Client: The site on this archaeal ester cyclase has a lone aspartate among mostly hydrophobic residues. How does my nanobody meet it?

The target sequence is: MSIEDNKRIVLRFFEEGPSKGDLRAADELLAPNFALHTPLPSAPGIKGMNDVITACRSAFEHLNVTVEDMVAEEDKVAARFTARGIHKGAFMDLVPTGKSITMTGIEIFRIENGKIAELWGEANLLGLMQQLGILPPLGQ

The starting nanobody is: DVQLQASGGGSVQAGGSLRLSCVASQNLPDNAIVGWYRQVPGSQRERVALIIFGGLAYAGSVEGRFTISRDNAKNSIYLQMNNLKPEDSAVYYCRAYDGTAYWGQGTQVTVSS

In silico complex, binder last:
């Protein structure tokens, strides 16, 4: 698979999953033995990925995830993203705050046989909790 | 299935201190969200303290007086409660979330004037 094919798979995953909530279409892009490494507490594998997408979409109205940049080499794609939404639903038992949020992150995808086989995600979850008023601002 | 056992409650005069402990029956992952809630009869449970994404969150009414901590080697979550007030009287529950939510049975704290 070309680097451009790998980037296309990752872009489609962001579109079908978190942006549209089409879990069937998103799951078709994942390998059967897909491995998930996320800072959020989750089940392993495809179930964990689906649970995270579902939880985020139910918690944040008008959820929009934009891929800002991608770099790729060999079998890996790194995508820098920005997620935006309004905290209108429960999120891990946190009472809705009504606040608009902007969260940035980077996810690294390993592509194998035209499928996403592994994902390492990091996001500014501390900053998110500060925006929601759950945690205090740093130095303020 | 993770079970949480809360203990350390009791009766104390205003201005006193108590330390609550919550022991998990299995190791919780490092990124588990853990905390303490309390409930007065006839009211909903309210969040008292939380460890979430590397940060510590406190209800405004307890900030500066209560300290949450976690000891992974002992599978334990603690709440140090200082300068206790009568309005702190409640049943205290520990909670853990690792993708599934688990609650302890609760321990009674009673603060007399």
């Amino acid at each position: 698979m070309s680097i451009e094919d790998n980037k296309r798979i990752v872009l489609r995953f962001f579109e079908e999953g978190p942006s549209k909530g089409d879990l069937r279409a998103a799951d078709e892009l994942l390998a059967p033995n897909f491995a998930l490494h996320t800072p959020l507490p989750s089940a392993p594998g495809i179930k964990g990925m689906n649970d995270v997408i579902t939880a985020c979409r139910s918690a944040f109205e008008h959820l929009n995830v934009t891929v800002e940049d991608m770099v790729a080499e060999e079998d890996k794609v790194a995508a820098r993203f920005t997620a935006r939404g309004i905290h209108k639903g429960a999120f891990m038992d946190l009472v809705p705050t009504g606040k608009s949020i902007t969260m940035t992150g980077i996810e690294i995808f390993r592509i194998e046989n035209g499928k996403i086989a592994e994902l390492w995600g990091e996001a500014n979850l501390l900053g998110l909790m500060q925006q929601l008023g759950i945690l205090p601002p740093l130095g303020q | 299935d993770v079970q949480l056992q809360a203990s350390g409650g009791g009766s104390v005069q205003a201005g006193g201190s108590l330390r609550l402990s919550c022991v998990a029956s299995q190791n919780l992952p490092d990124n588990a969200i853990v905390g303490w809630y309390r409930q007065v009869p006839g009211s909903q449970r309210e969040r008292v303290a939380l460890i979430i994404f590397g940060g510590l969150a406190y209800a405004g009414s307890v900030e500066g007086r209560f300290t949450i901590s976690r000891d992974n080697a002992k599978n334990s979550i603690y709440l140090q409660m200082n300068n206790l007030k009568p309005e702190d009287s409640a049943v205290y529950y520990c909670r853990a979330y690792d993708g599934t939510a688990y609650w302890g049975q609760g321990t009674q704290v009673t603060v007399s004037s």

Consultant: Numbering sequentially along each chain, the binder's Arg95 forms a salt bridge with that aspartate, Asp93. CDR1 and CDR3 lie against the target's loops at Pro41 and Met92, while CDR2 reaches a helix at Leu125 and Met129 and a loop at Ile134 and Leu135. All structures and outcomes here are computed, not measured. Each step is compared with the reference, meaning the best design so far.

Client: Is binding impaired by N31Y+F53L?

Consultant: Yes, severely, according to the prediction. In the reference, Asn31 in CDR1 hydrogen-bonds to the backbone of the target's Pro39, and Phe53 in CDR2 rests against Leu40, Met92, Leu125 and Met129. The variant finds no reliable placement. Either the bulkier tyrosine or the loss of the phenyl ring could be responsible.

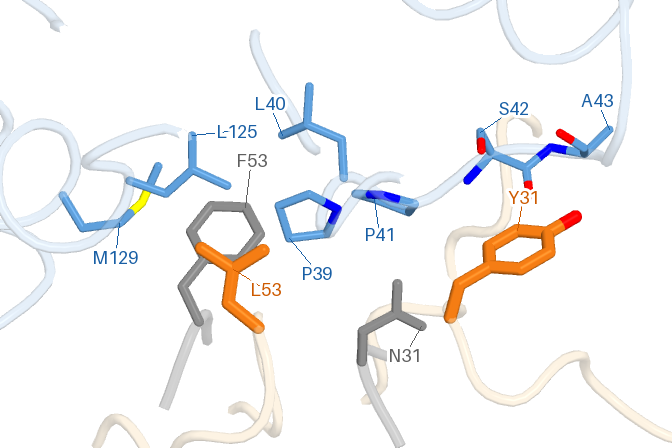
N31Y+F53L near the target's Pro39, Leu40, Leu125 and Met129, with old side chains gray, new ones orange and target residues blue. Only one of the repeated predictions is pictured each time, with dashes for its possible hydrogen bonds; a bond that most other predictions lack is treated as absent in the text.

Client: Does R95K undermine what the reference does well?

Consultant: No, it is predicted to build on it. Lysine at this CDR3 position keeps arginine's salt bridge to the target's Asp93 and adds a hydrogen bond to that residue's backbone. Its compact charged tip may fit the loop better than arginine's broad one. R95K joins the reference.

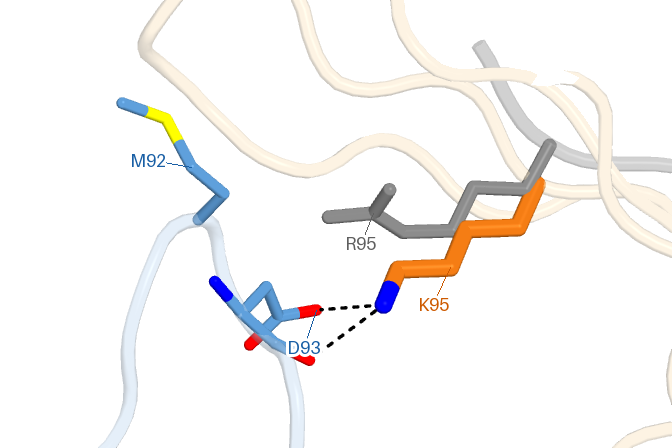
R95K beside the target's Met92 and Asp93.

Client: How would you classify Y97V: affinity-enhancing, affinity-reducing or neutral?

Consultant: Affinity-reducing, in the model. Tyr97 in CDR3 lies against the target's Pro41 and Met92, whereas valine only grazes them and Asp93. It is probably too short to span the two loops.

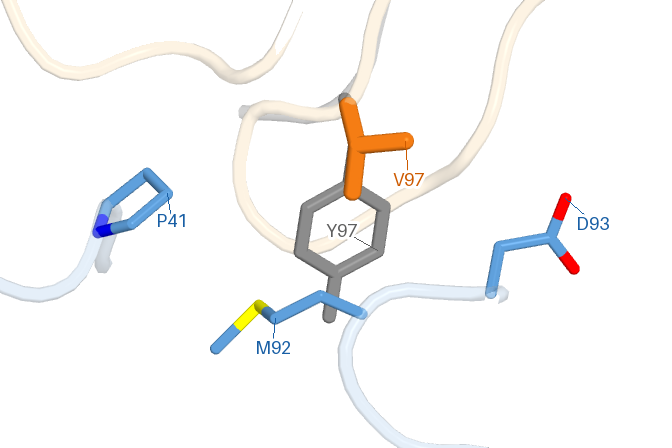
Y97V with the target's Pro41, Met92 and Asp93.

Client: Tighter or looser binding after A57I?

Consultant: Much looser, by prediction. Like alanine, isoleucine at this CDR2 position touches the target's Ile134, but the binder's Ile52 loses Met129 and Leu135. I infer that the added bulk props CDR2 away from the surface.

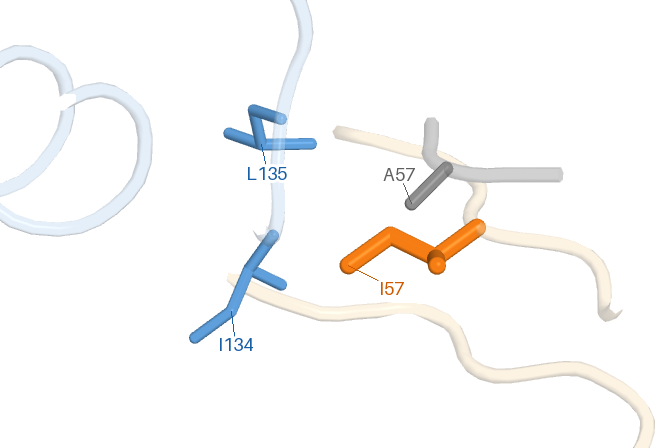
A57I next to the target's Ile134 and Leu135.

Client: Does L50R+F53I impair binding?

Consultant: Yes, the predicted loss is large, with no trustworthy complex. Leu50 in CDR2 only brushes the target's Leu94 and Ile134, so arginine would bring a charge to a greasy area. Isoleucine also removes the ring that Phe53 sets against Leu40, Leu125 and Met129. The two effects cannot be separated.

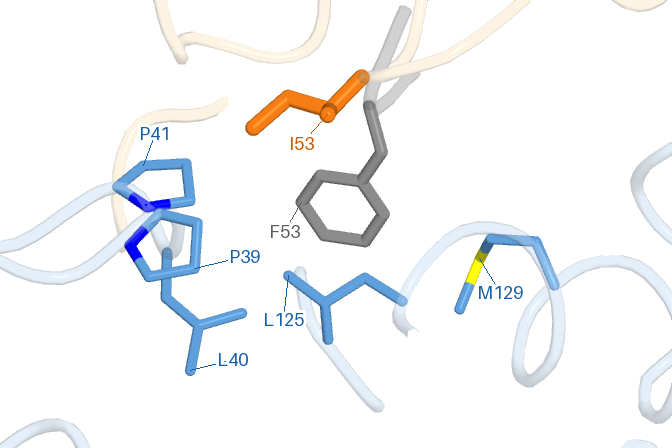
F53I, with the variant laid onto the earlier design's pose, near the target's Leu40, Leu125 and Met129.

Client: Is the reference's hold undermined by Y97L?

Consultant: Yes, it is predicted to weaken. Leucine keeps tyrosine's contact with the target's Met92 but loses Pro41. Taken with the valine result, this suggests that a smaller aliphatic group cannot replace the broad ring.

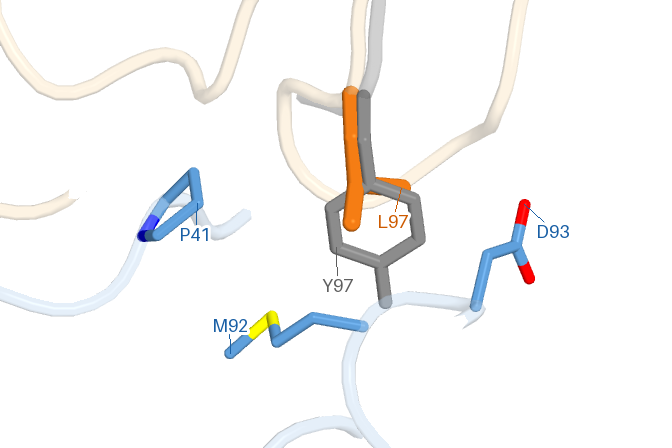
Y97L with the target's Pro41, Met92 and Asp93.

Client: Which class does G55L+G99L fall into?

Consultant: Affinity-enhancing, as computed. Both glycines have only marginal contact. Now Leu55 in CDR2 nestles against the target's Leu126, Met129 and Leu135, and Leu99 in CDR3 covers Pro41, Ser42 and Ala43. The binder's Phe53 gains Phe91 and Ala57 gains Leu135, while Asn31 loses Pro41 and Ile52 loses Leu135. Burying more nonpolar surface probably explains the gain, though neither leucine can be credited alone. Both are carried forward.

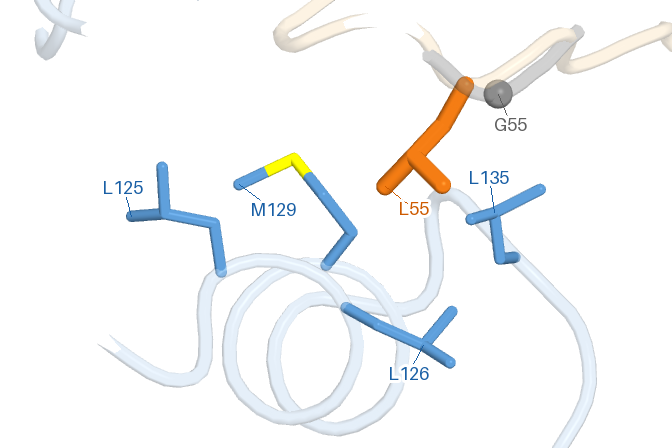
G55L among the target's Leu125, Leu126, Met129 and Leu135.

Client: Is binding tighter or looser with L56N?

Consultant: Neither, really, in the prediction. Leucine and asparagine at this CDR2 position both just skim the target's Leu135, so polarity seems to matter little there. The binder's Leu55 loses Met129 without evident cost. The reference keeps Leu56.

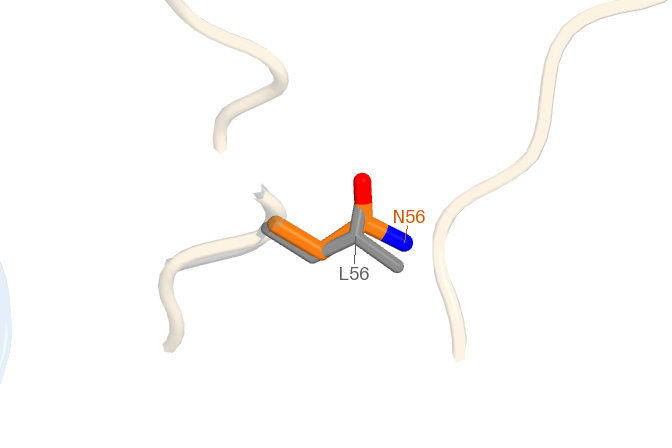
L56N, with no target residue close enough to be drawn.

Client: Is binding impaired by N31K+I33S?

Consultant: Not at all, it is predicted to be enhanced. In CDR1, Asn31 hydrogen-bonds to the backbone of the target's Pro39 and Leu40. Lysine instead reaches the backbone of Thr38 and lays its long chain along Pro39 and Pro41. Ser33 gives up isoleucine's packing on Pro41 and Met92, and Tyr97 loses Pro41, but the binder's Ile52 gains Met92 and Leu94, and Phe53 now touches Met92. The small serine may let CDR2 settle closer, although the gain belongs to the pair. Both enter the reference.

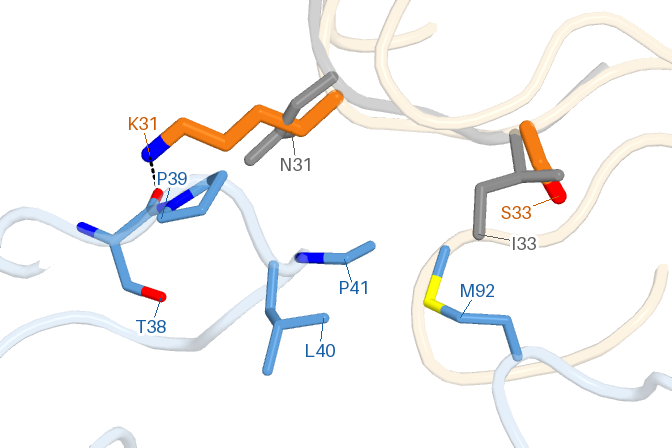
N31K+I33S with the target's Thr38, Pro39, Leu40, Pro41 and Met92.

Client: Does L55F+L99M undermine the reference?

Consultant: No, it keeps pace in the model. Phenylalanine at binder position 55 trades the target's Met129 for Leu125 while retaining Leu126 and Leu135. Met99 touches Pro41 and Ser42, just as leucine does. Both spots seem to accept more than one hydrophobic shape. The leucines stay.

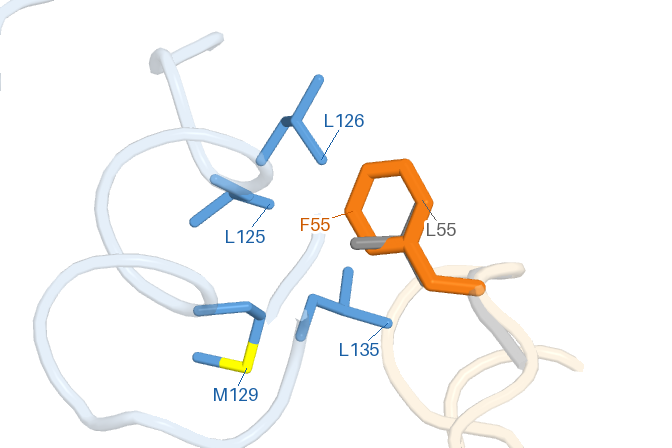
L55F against the target's Leu125, Leu126, Met129 and Leu135.

Client: Classify L50I+Y97K for me.

Consultant: Strongly affinity-reducing, by prediction. Ile50 meets the target's Asp93, where leucine only skirts Leu94 and Ile134. Lys97 keeps Met92 and hydrogen-bonds to its backbone, but drops tyrosine's contact with Asp93. The binder's Tyr37 also gains a hydrogen bond to Asp93. The contacts do not explain so large a loss. The missing ring is a suspect, given the other position 97 variants, but Ile50 may contribute.

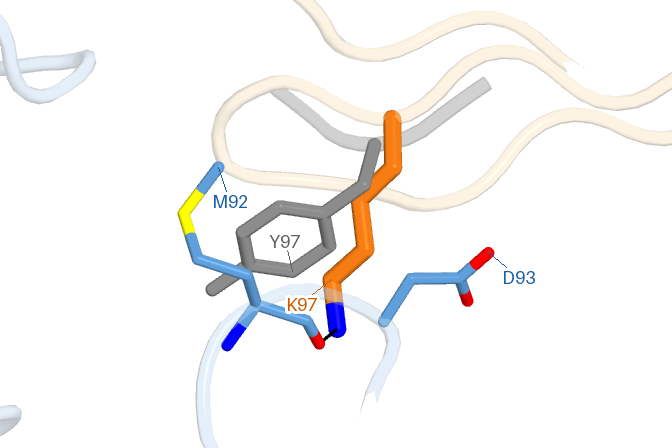
Y97K beside the target's Met92 and Asp93.

Client: Tighter or looser after A57Y?

Consultant: Far looser, as modelled. Alanine sits snugly on the target's Ile134 and Leu135, whereas tyrosine hardly reaches Ile134. The binder's Ile52 loses Met129 and Leu55 loses Leu126. New contacts from Lys31, Tyr37 and Leu99 to the target's Thr38, Asp93 and Asp51, respectively, do not compensate. As with isoleucine, bulk here appears to dislodge CDR2.

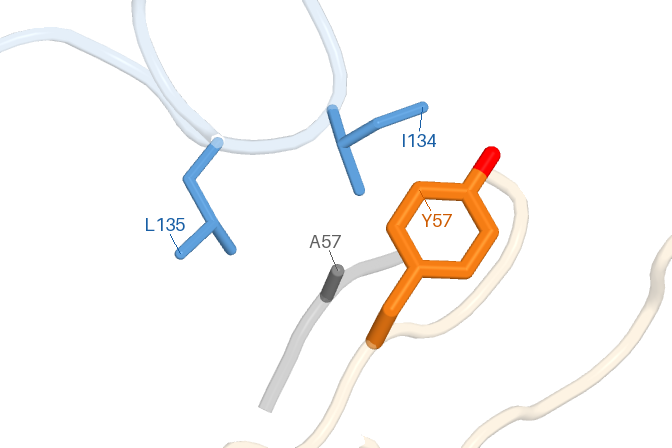
A57Y next to the target's Ile134 and Leu135.

Client: Would K31Y+F53W impair binding?

Consultant: Yes, heavily, with no dependable binding mode predicted. Tyrosine replaces the lysine that bonds to the backbone of the target's Thr38. Tryptophan must fit where Phe53 is surrounded by Leu40, Phe91, Met92, Leu125 and Met129. Crowding is plausible at either position.

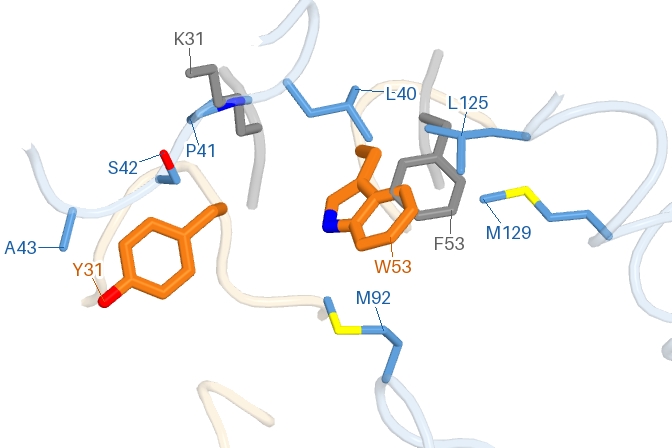
K31Y+F53W near the target's Leu40, Pro41, Met92, Leu125 and Met129.

Client: Does L50R+Y97F undermine the reference's hold?

Consultant: Yes, it is predicted to weaken sharply, and the model cannot place the variant with confidence. Phenylalanine keeps the ring that Tyr97 rests on the target's Met92 and Asp93, removing only the hydroxyl. Arginine at binder position 50 again brings charge near Leu94 and Ile134. Both variants carrying it fare badly, which makes it suspect, but it never appears alone.

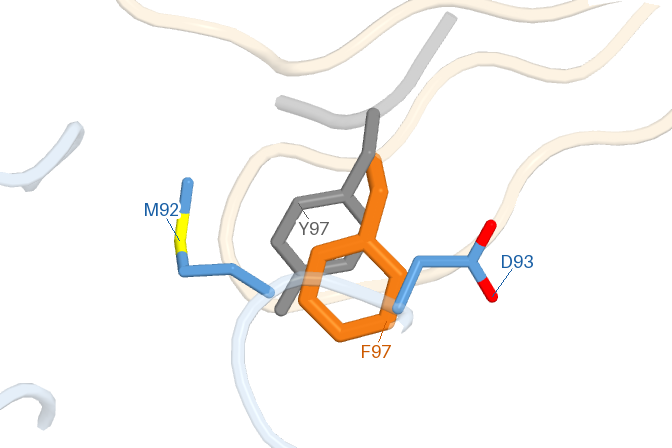
Y97F beside the target's Met92 and Asp93.

Client: How do you classify D98G?

Consultant: Strongly affinity-reducing in the prediction, with no convincing complex. Asp98 in CDR3 scarcely meets the target's Pro41, so its contacts do not explain this. Glycine may make the loop that presents Tyr97 and Leu99 too flexible.

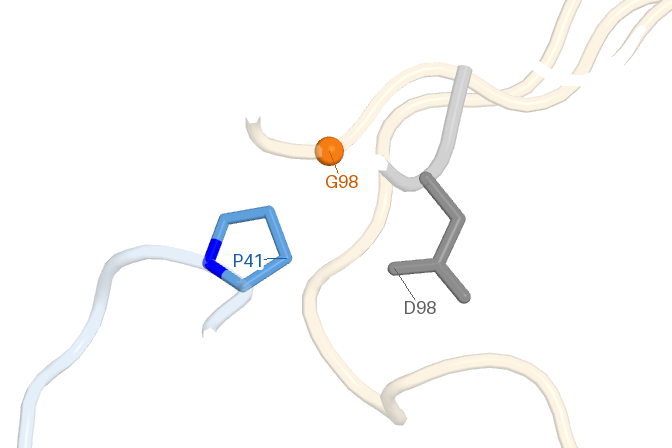
D98G near the target's Pro41.

Client: Tighter or looser with F53Y?

Consultant: Much looser, as computed, and no credible pose emerges. The binder's Phe53 sits among the target's Leu40, Phe91, Met92, Leu125 and Met129, and the only addition is a hydroxyl. That pocket probably lacks the room or a hydrogen-bonding partner for it. Unlike the paired mutations, this isolates position 53 as highly sensitive.

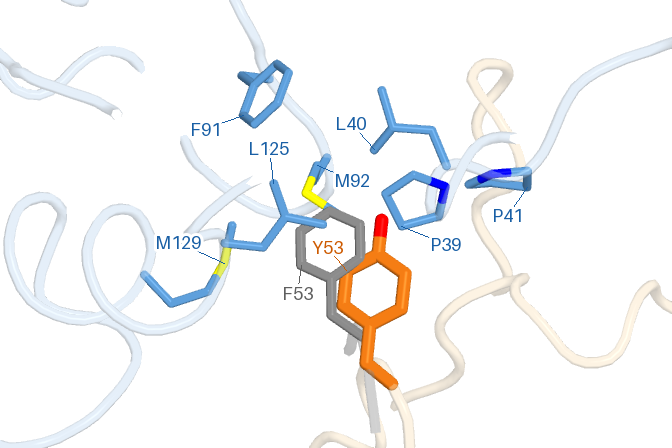
F53Y among the target's Leu40, Phe91, Met92, Leu125 and Met129.

Client: Which design comes out best overall?

Consultant: The one carrying N31K+I33S+G55L+R95K+G99L. It is predicted to bind far better than the start, with a confidently modelled interface.

Its sequence is: DVQLQASGGGSVQAGGSLRLSCVASQNLPDKASVGWYRQVPGSQRERVALIIFGLLAYAGSVEGRFTISRDNAKNSIYLQMNNLKPEDSAVYYCKAYDLTAYWGQGTQVTVSS

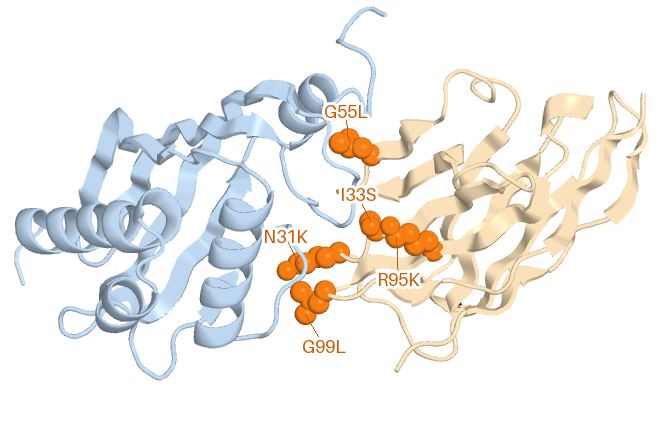
The whole final complex, with the target pale blue, the binder pale orange and side chains that differ from the start as orange spheres.

Client: So what does this target want from a binder?

Consultant: The predictions favor a hydrophobic CDR2 built around Phe53, which fills the pocket between the target's Leu40, Phe91, Met92, Leu125 and Met129. Ile52 supports it, leucine or phenylalanine at 55 covers the helix around Leu126, and a small Ala57 fits against Ile134 and Leu135.

In CDR3, they favor lysine at 95 for the target's Asp93, tyrosine at 97 on Met92, and leucine or methionine at 99 over Pro41 and Ser42. In CDR1, they favor Lys31 reaching the target's backbone, paired with a small Ser33. Binder position 56 appears tolerant.

They argue against bulk at 57, a hydroxyl on the ring at 53, smaller aliphatic residues at 97 and glycine in place of Asp98. Tyrosine at 31, arginine or isoleucine at 50, and the other replacements at 53 and 97 also look risky, though that evidence comes only from paired mutations.